User: The target is adenosylcobinamide kinase from Bacillaceae.

Target sequence: MHIIIGGAYAGKREHAAGSYPEAEWVKAGSDNLSGSAVTIVDNCEMLLREGRSSEEVLSWLHTLAERTHLVVILEEMGNGIVPAESSDRRLRDENGRLARKLVAAAETVDYAWHGLVDRRKP

Starting minibinder: SKEELKRDMEWKKERRELMERRYEVIKERYGGTKKGRELMKILKKEYKPFVKNEKEVKAEAAAQ

Predicted starting complex, target first:
Amino acid sequence: MHIIIGGAYAGKREHAAGSYPEAEWVKAGSDNLSGSAVTIVDNCEMLLREGRSSEEVLSWLHTLAERTHLVVILEEMGNGIVPAESSDRRLRDENGRLARKLVAAAETVDYAWHGLVDRRKP
Amino acid sequence: SKEELKRDMEWKKERRELMERRYEVIKERYGGTKKGRELMKILKKEYKPFVKNEKEVKAEAAAQ
Repeated sequence: MHIIIGGAYAGKREHAAGSYPEAEWVKAGSDNLSGSAVTIVDNCEMLLREGRSSEEVLSWLHTLAERTHLVVILEEMGNGIVPAESSDRRLRDENGRLARKLVAAAETVDYAWHGLVDRRKP
Repeated sequence: SKEELKRDMEWKKERRELMERRYEVIKERYGGTKKGRELMKILKKEYKPFVKNEKEVKAEAAAQ
């Protein structure tokens, strides 16, 4: 499993597309795979916004990882201001938990930031 | 609540560590270049909200 983490406009999708030009792109939450060797899942943070826990999202990602080489794109959250709404703080915290779980599970970890890709793992 | 404040502090700590890593990567790969100077300007702007006031933290810890 390869995870790519970064903020909006960090170049995550460009990096994923360049690394895996023949990959199938699948929406977060979909199990509709066409049997491609590599699958890119984008916008996993949307599952958290919909109320799933980081553990539920990871479990679903593991079911996909059994069928394909999985590439996961995850958005970083936060701009230094603590969100006023408690639900937004919980979302930030769940996103951080998901990121840590994915970093622990992935064989390859990239952080994308303004087009700079930092390979943190291996 | 106290738990929420602790989570906010841990989140800020994680963000600071990430920004410090980005500083080192920019220096290593783009040191002395126009792109490196550009990225450093962006990084400093993004890092500003996460800067810990070391003097205030140390003063508070010493008072405890």

All structures and outcomes here come from computation rather than experiment. What does W11->F/K12->L in the binder do in the first round?

Expert: It ranks far better and becomes the running best. F11 keeps the tryptophan's contacts with target G80 and R92, trading G78 for I81 and V82, while binder L12 settles against V82, which the lysine only grazed. Both plausibly suit this loop's nonpolar surface, though their contributions cannot be separated.

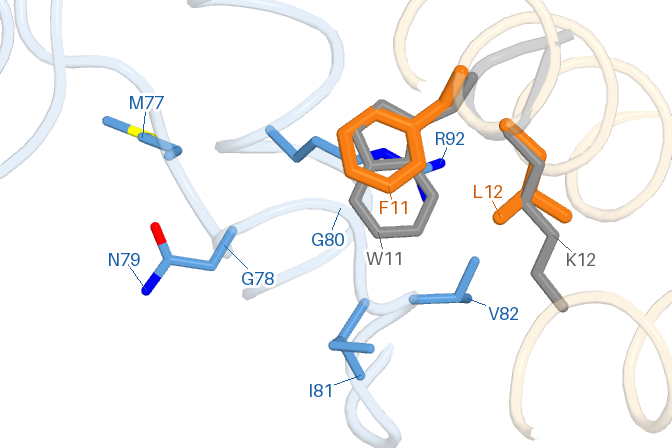
W11->F/K12->L near target G80, I81, V82 and R92, with old side chains gray, new ones orange and target residues blue. Dashes in these pictures mark polar contacts in a single prediction; only those that persist from model to model count as bonds in the text.

User: Building on that, what about R21->Q/E46->V?

Expert: Predicted affinity is lower. Q21 exchanges a salt bridge with target D118 for a hydrogen bond to R120, and valine cannot make E46's hydrogen bonds to target W113 and H114. Those losses may outweigh removing a positive charge near R120.

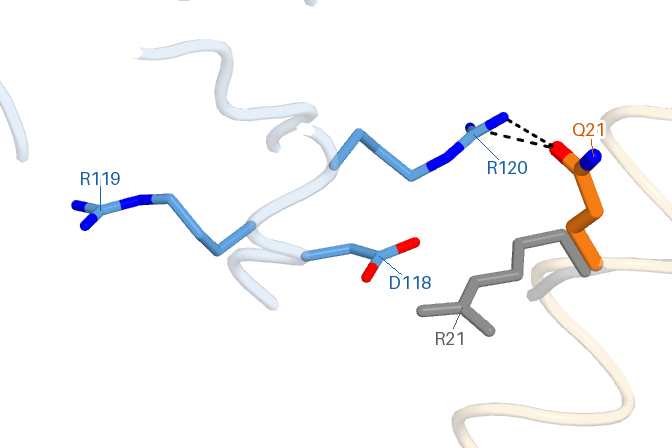
R21->Q beside target D118, R119 and R120.

User: How does F11->S/R15->L/E46->N fare?

Expert: It ranks far below the running best. Of F11's target partners, serine keeps only R92. L15 loses the salt bridge to target E76, and N46 the hydrogen bonds to target W113 and H114, so three patches thin out together.

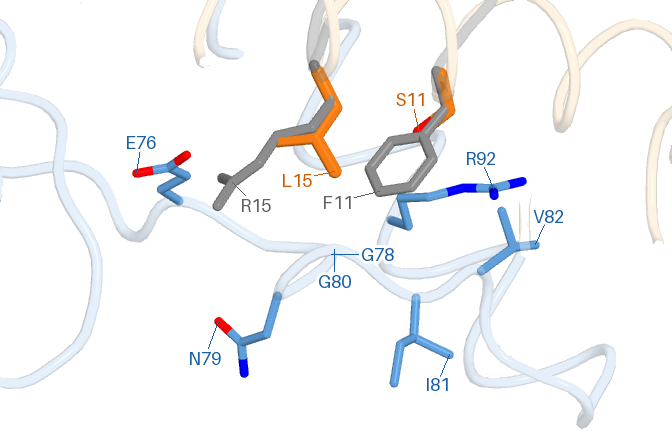
F11->S/R15->L near target E76, G80, V82 and R92.

User: And E14->L/R15->K?

Expert: The ranking is about the same, so neither replacement is kept. K15 preserves the salt bridge to target E76, suggesting that lysine can stand in for arginine. L14 gives up the bridge to target R100, which appears dispensable in this combination.

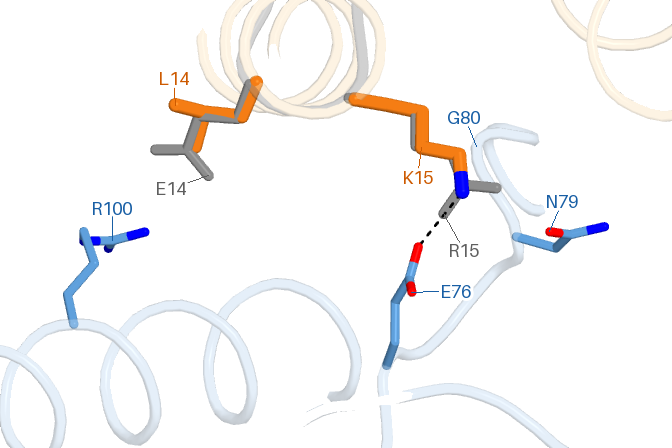
E14->L/R15->K with target E76, G80 and R100.

User: What happens with E4->K/F11->M/R21->V?

Expert: This is predicted to bind far worse. K4 loses a hydrogen bond to target S86 and puts a positive charge beside R89. M11 lets go of the target's G80 to V82 stretch, and V21 cannot pair with target D118. Any of these could contribute.

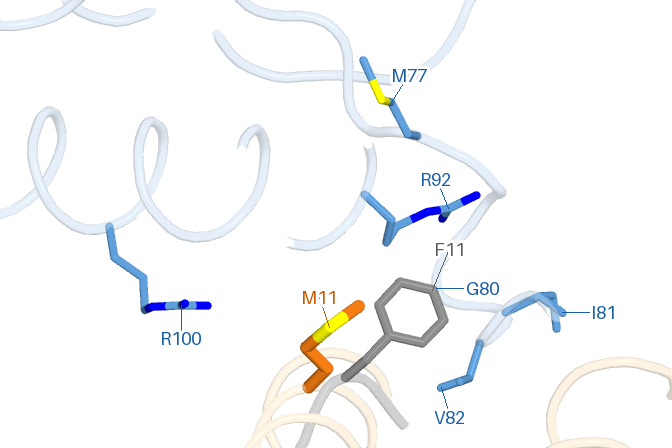
F11->M near target G80, I81, V82 and R92.

User: What if the round is D8->L/F11->M?

Expert: It ranks lower. L8 lies against target G80 and V82 but forfeits the aspartate's salt bridges to R89 and R92. M11 again retains only target R92, hinting that a flexible chain covers the loop less well than a flat ring.

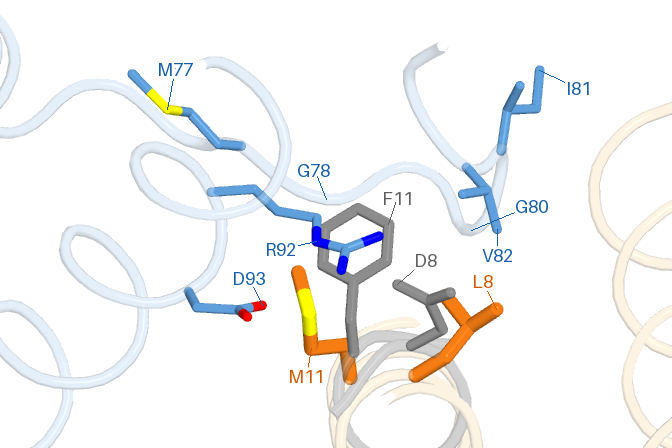
D8->L/F11->M beside target G80, V82 and R92.

User: How about L5->M/L12->I/I26->V?

Expert: Predicted affinity is essentially unchanged, and the running best stays. Binder position 5 has no lasting target contact either way, and I12 meets target V82 as leucine does. The shorter V26 only skims target W113, with no evident net cost.

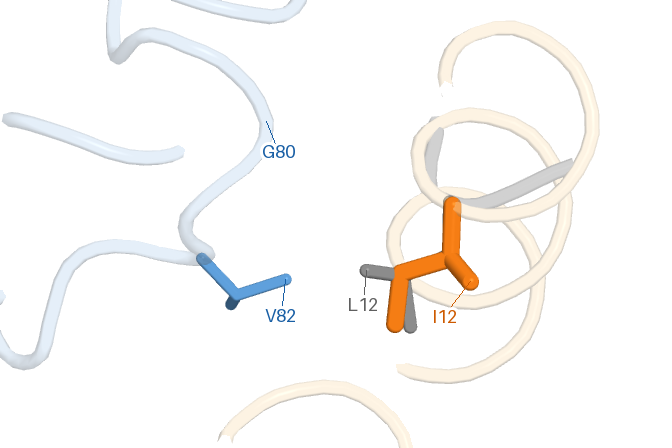
L12->I next to target G80 and V82.

User: What does F11->A/L12->P give?

Expert: The pair is computed to be strongly unfavorable. Alanine loses nearly all the ring's contacts, and P12 hardly reaches target V82. Proline also lacks the backbone hydrogen-bond donor a helix uses, so it may strain the binder's first helix.

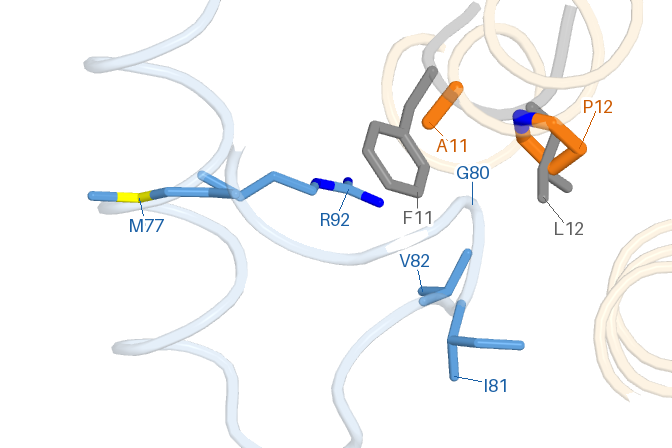
F11->A/L12->P near target G80, I81, V82 and R92.

User: And D8->Y/I42->F?

Expert: It ranks far worse. The binder cannot be placed reliably, so there are no new contacts to interpret. In the running best, D8 pairs with target R89 and R92, and I42 rests on target W113 and H114. Lost charge or added bulk might disturb those sites.

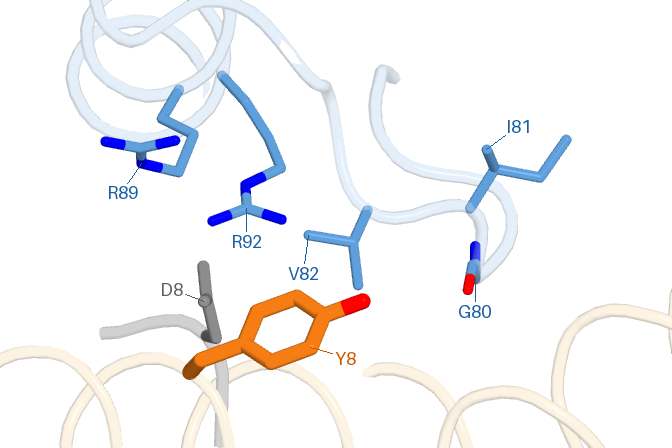
D8->Y with target V82, R89 and R92.

User: What comes of I26->H/L39->V?

Expert: The design is predicted to bind worse. Both new residues still touch target W113, and H26 adds target L116, while binder V25 shifts from L116 to target D118. The contacts give no clear explanation, though a more polar residue and a smaller one may fit this hydrophobic patch less snugly.

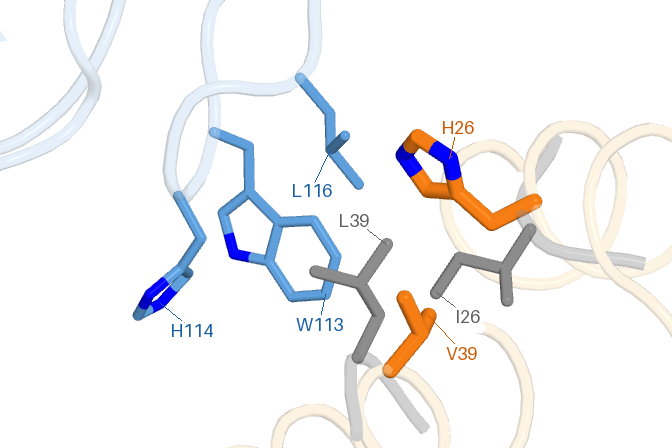
I26->H/L39->V around target W113, H114 and L116.

User: Where does E14->K/L18->I/L39->I land?

Expert: It ranks lower than the running best. K14 faces target R100 with a like charge instead of a salt bridge, I18 loses target Y111, and I39 moves from target W113 to L116. Repulsion may matter, as may isoleucine's branching closer to the backbone than leucine's.

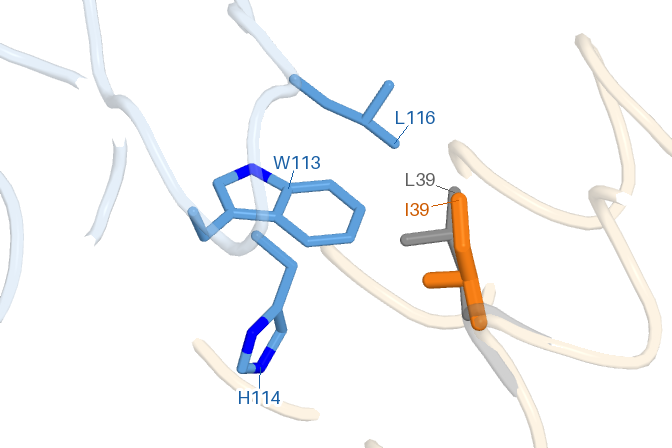
L39->I near target W113, H114 and L116.

User: What about F11->V/I42->G/N53->M?

Expert: Predicted affinity is much lower. V11 loses the target's G80 to V82 stretch, and G42 has no side chain to lay against target W113 and H114. M53 touches target I81 and V82 but lacks the asparagine's hydrogen bond to the V82 backbone. Glycine may also loosen the binder's second helix.

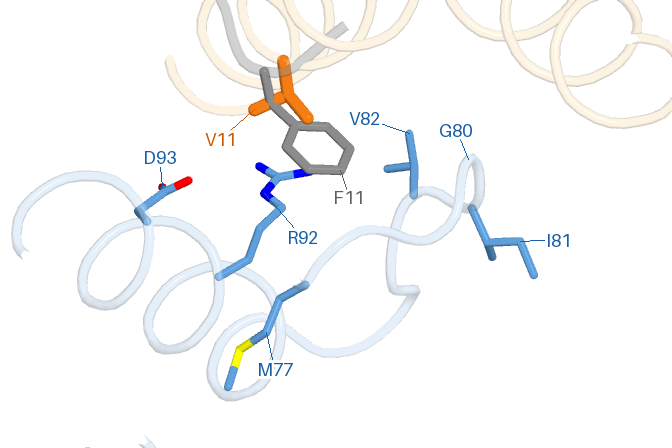
F11->V beside target G80, I81, V82 and R92.

User: How does E14->Y/V25->F compare?

Expert: It is computed to be unfavorable. Y14 swaps the salt bridge with target R100 for hydrogen bonds to E76 and Y111, and F25 extends from target L116 to V117 and D118. These contacts do not explain the drop, but they show that touching more residues need not help.

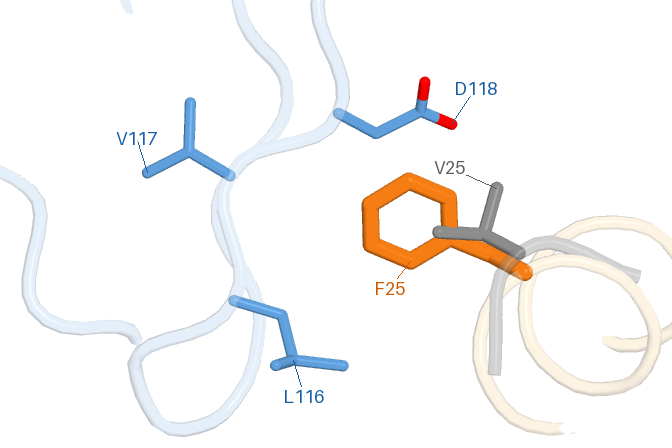
V25->F alongside target L116, V117 and D118.

User: And F11->K/R15->L/L39->M?

Expert: That round ranks far lower. K11 keeps only target R92, itself positively charged, and L15 cannot form the salt bridge to target E76. M39 holds target W113 and adds L116, so the losses at binder positions 11 and 15 seem the likelier cause.

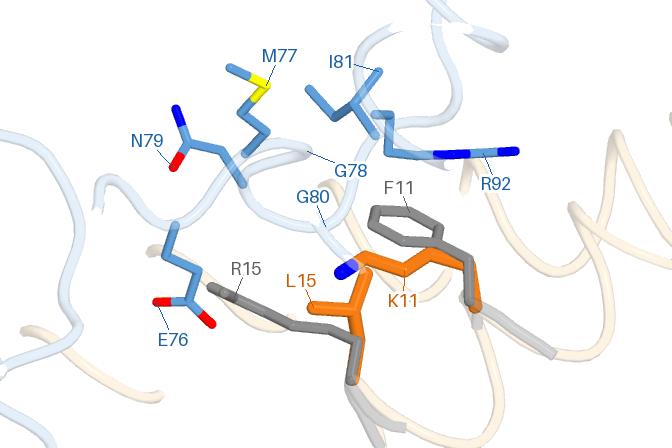
F11->K/R15->L near target E76, G80, I81 and R92.

User: What does M9->L/K13->A/R15->Q do?

Expert: It ranks higher, and all three replacements enter the running best. In place of the arginine's salt bridge, Q15 hydrogen-bonds to target E76 and to the backbone of G80. An amide can both donate and accept hydrogen bonds, which may suit a carboxylate next to exposed loop backbone. Elsewhere, target R89 switches its salt bridge from binder D8 to E4. Binder positions 9 and 13 make no consistent target contact before or after, but could affect helix stability, so glutamine cannot take sole credit.

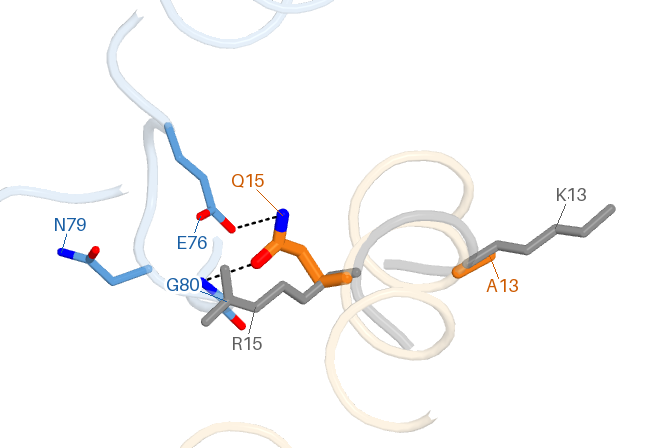
K13->A/R15->Q with target E76, N79 and G80.

User: From there, how does D8->T/R22->E fare?

Expert: It is predicted to bind much worse. No dependable arrangement of the complex emerges, so only the old contacts offer clues. D8 pairs with target R92, while R22 pairs with target E76 and leans on W113. Threonine removes the first charge, and glutamate reverses the second, possibly repelling E76.

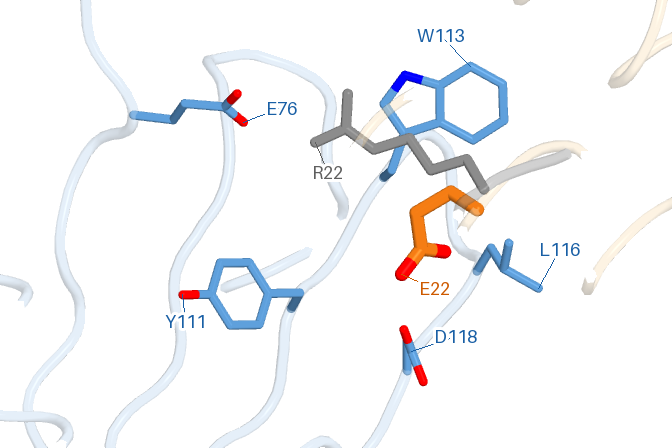
R22->E, overlaid on the earlier design's pose, near target E76, Y111 and W113.

User: What about L12->M/L43->V?

Expert: This ranks worse and is not kept. M12 still meets target V82, and V43 still meets target W113. The cost may be indirect, since binder F11 loses target V82, and binder E4 and Q15 lose their hydrogen bonds to target S86 and E76, respectively.

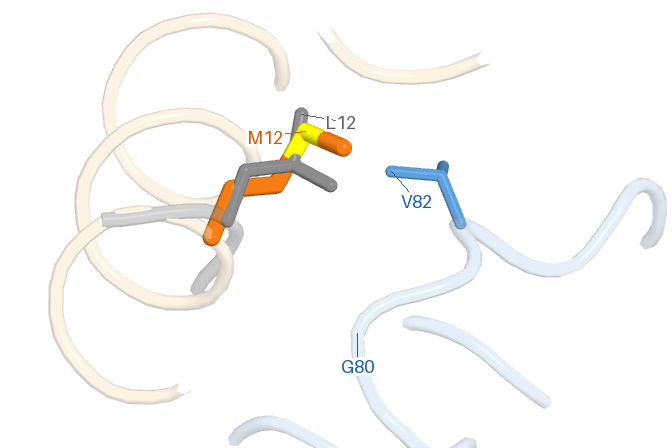
L12->M beside target G80 and V82.

User: Which design is best overall, and what does this target want from a binder?

Expert: The best carries M9->L/W11->F/K12->L/K13->A/R15->Q. It ranks far better than the start, and its interface is predicted with confidence.

Final sequence: SKEELKRDLEFLAEQRELMERRYEVIKERYGGTKKGRELMKILKKEYKPFVKNEKEVKAEAAAQ

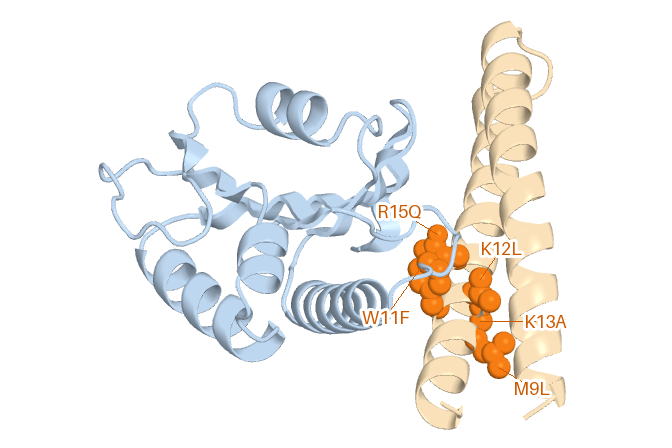
The final complex, with the target pale blue, the binder pale orange and side chains that differ from the start as orange spheres.

The predictions favor phenylalanine at binder position 11, against the target's G78 to V82 loop and R92, with leucine or isoleucine at position 12 covering target V82. Around target W113 and L116, they favor retaining the binder's largely hydrophobic V25, I26, Y30, L39, I42 and L43, with L18 on target Y111.

The favored polar pattern puts binder acids E4 and D8 opposite target R89 and R92, and binder R21 and R22 opposite target D118 and E76. Binder position 15 suits a polar side chain that reaches E76, glutamine in the best design. Binder E46 supplies hydrogen bonds to target W113 and H114, and binder N53 to the target's V82 backbone.

The predictions argue against small or flexible substitutes for binder F11, proline or glycine at helical contact positions, reversed charges at salt bridges, and extra bulk at positions 8, 25 and 42. Because every round combines replacements, each preference for a single position remains an inference.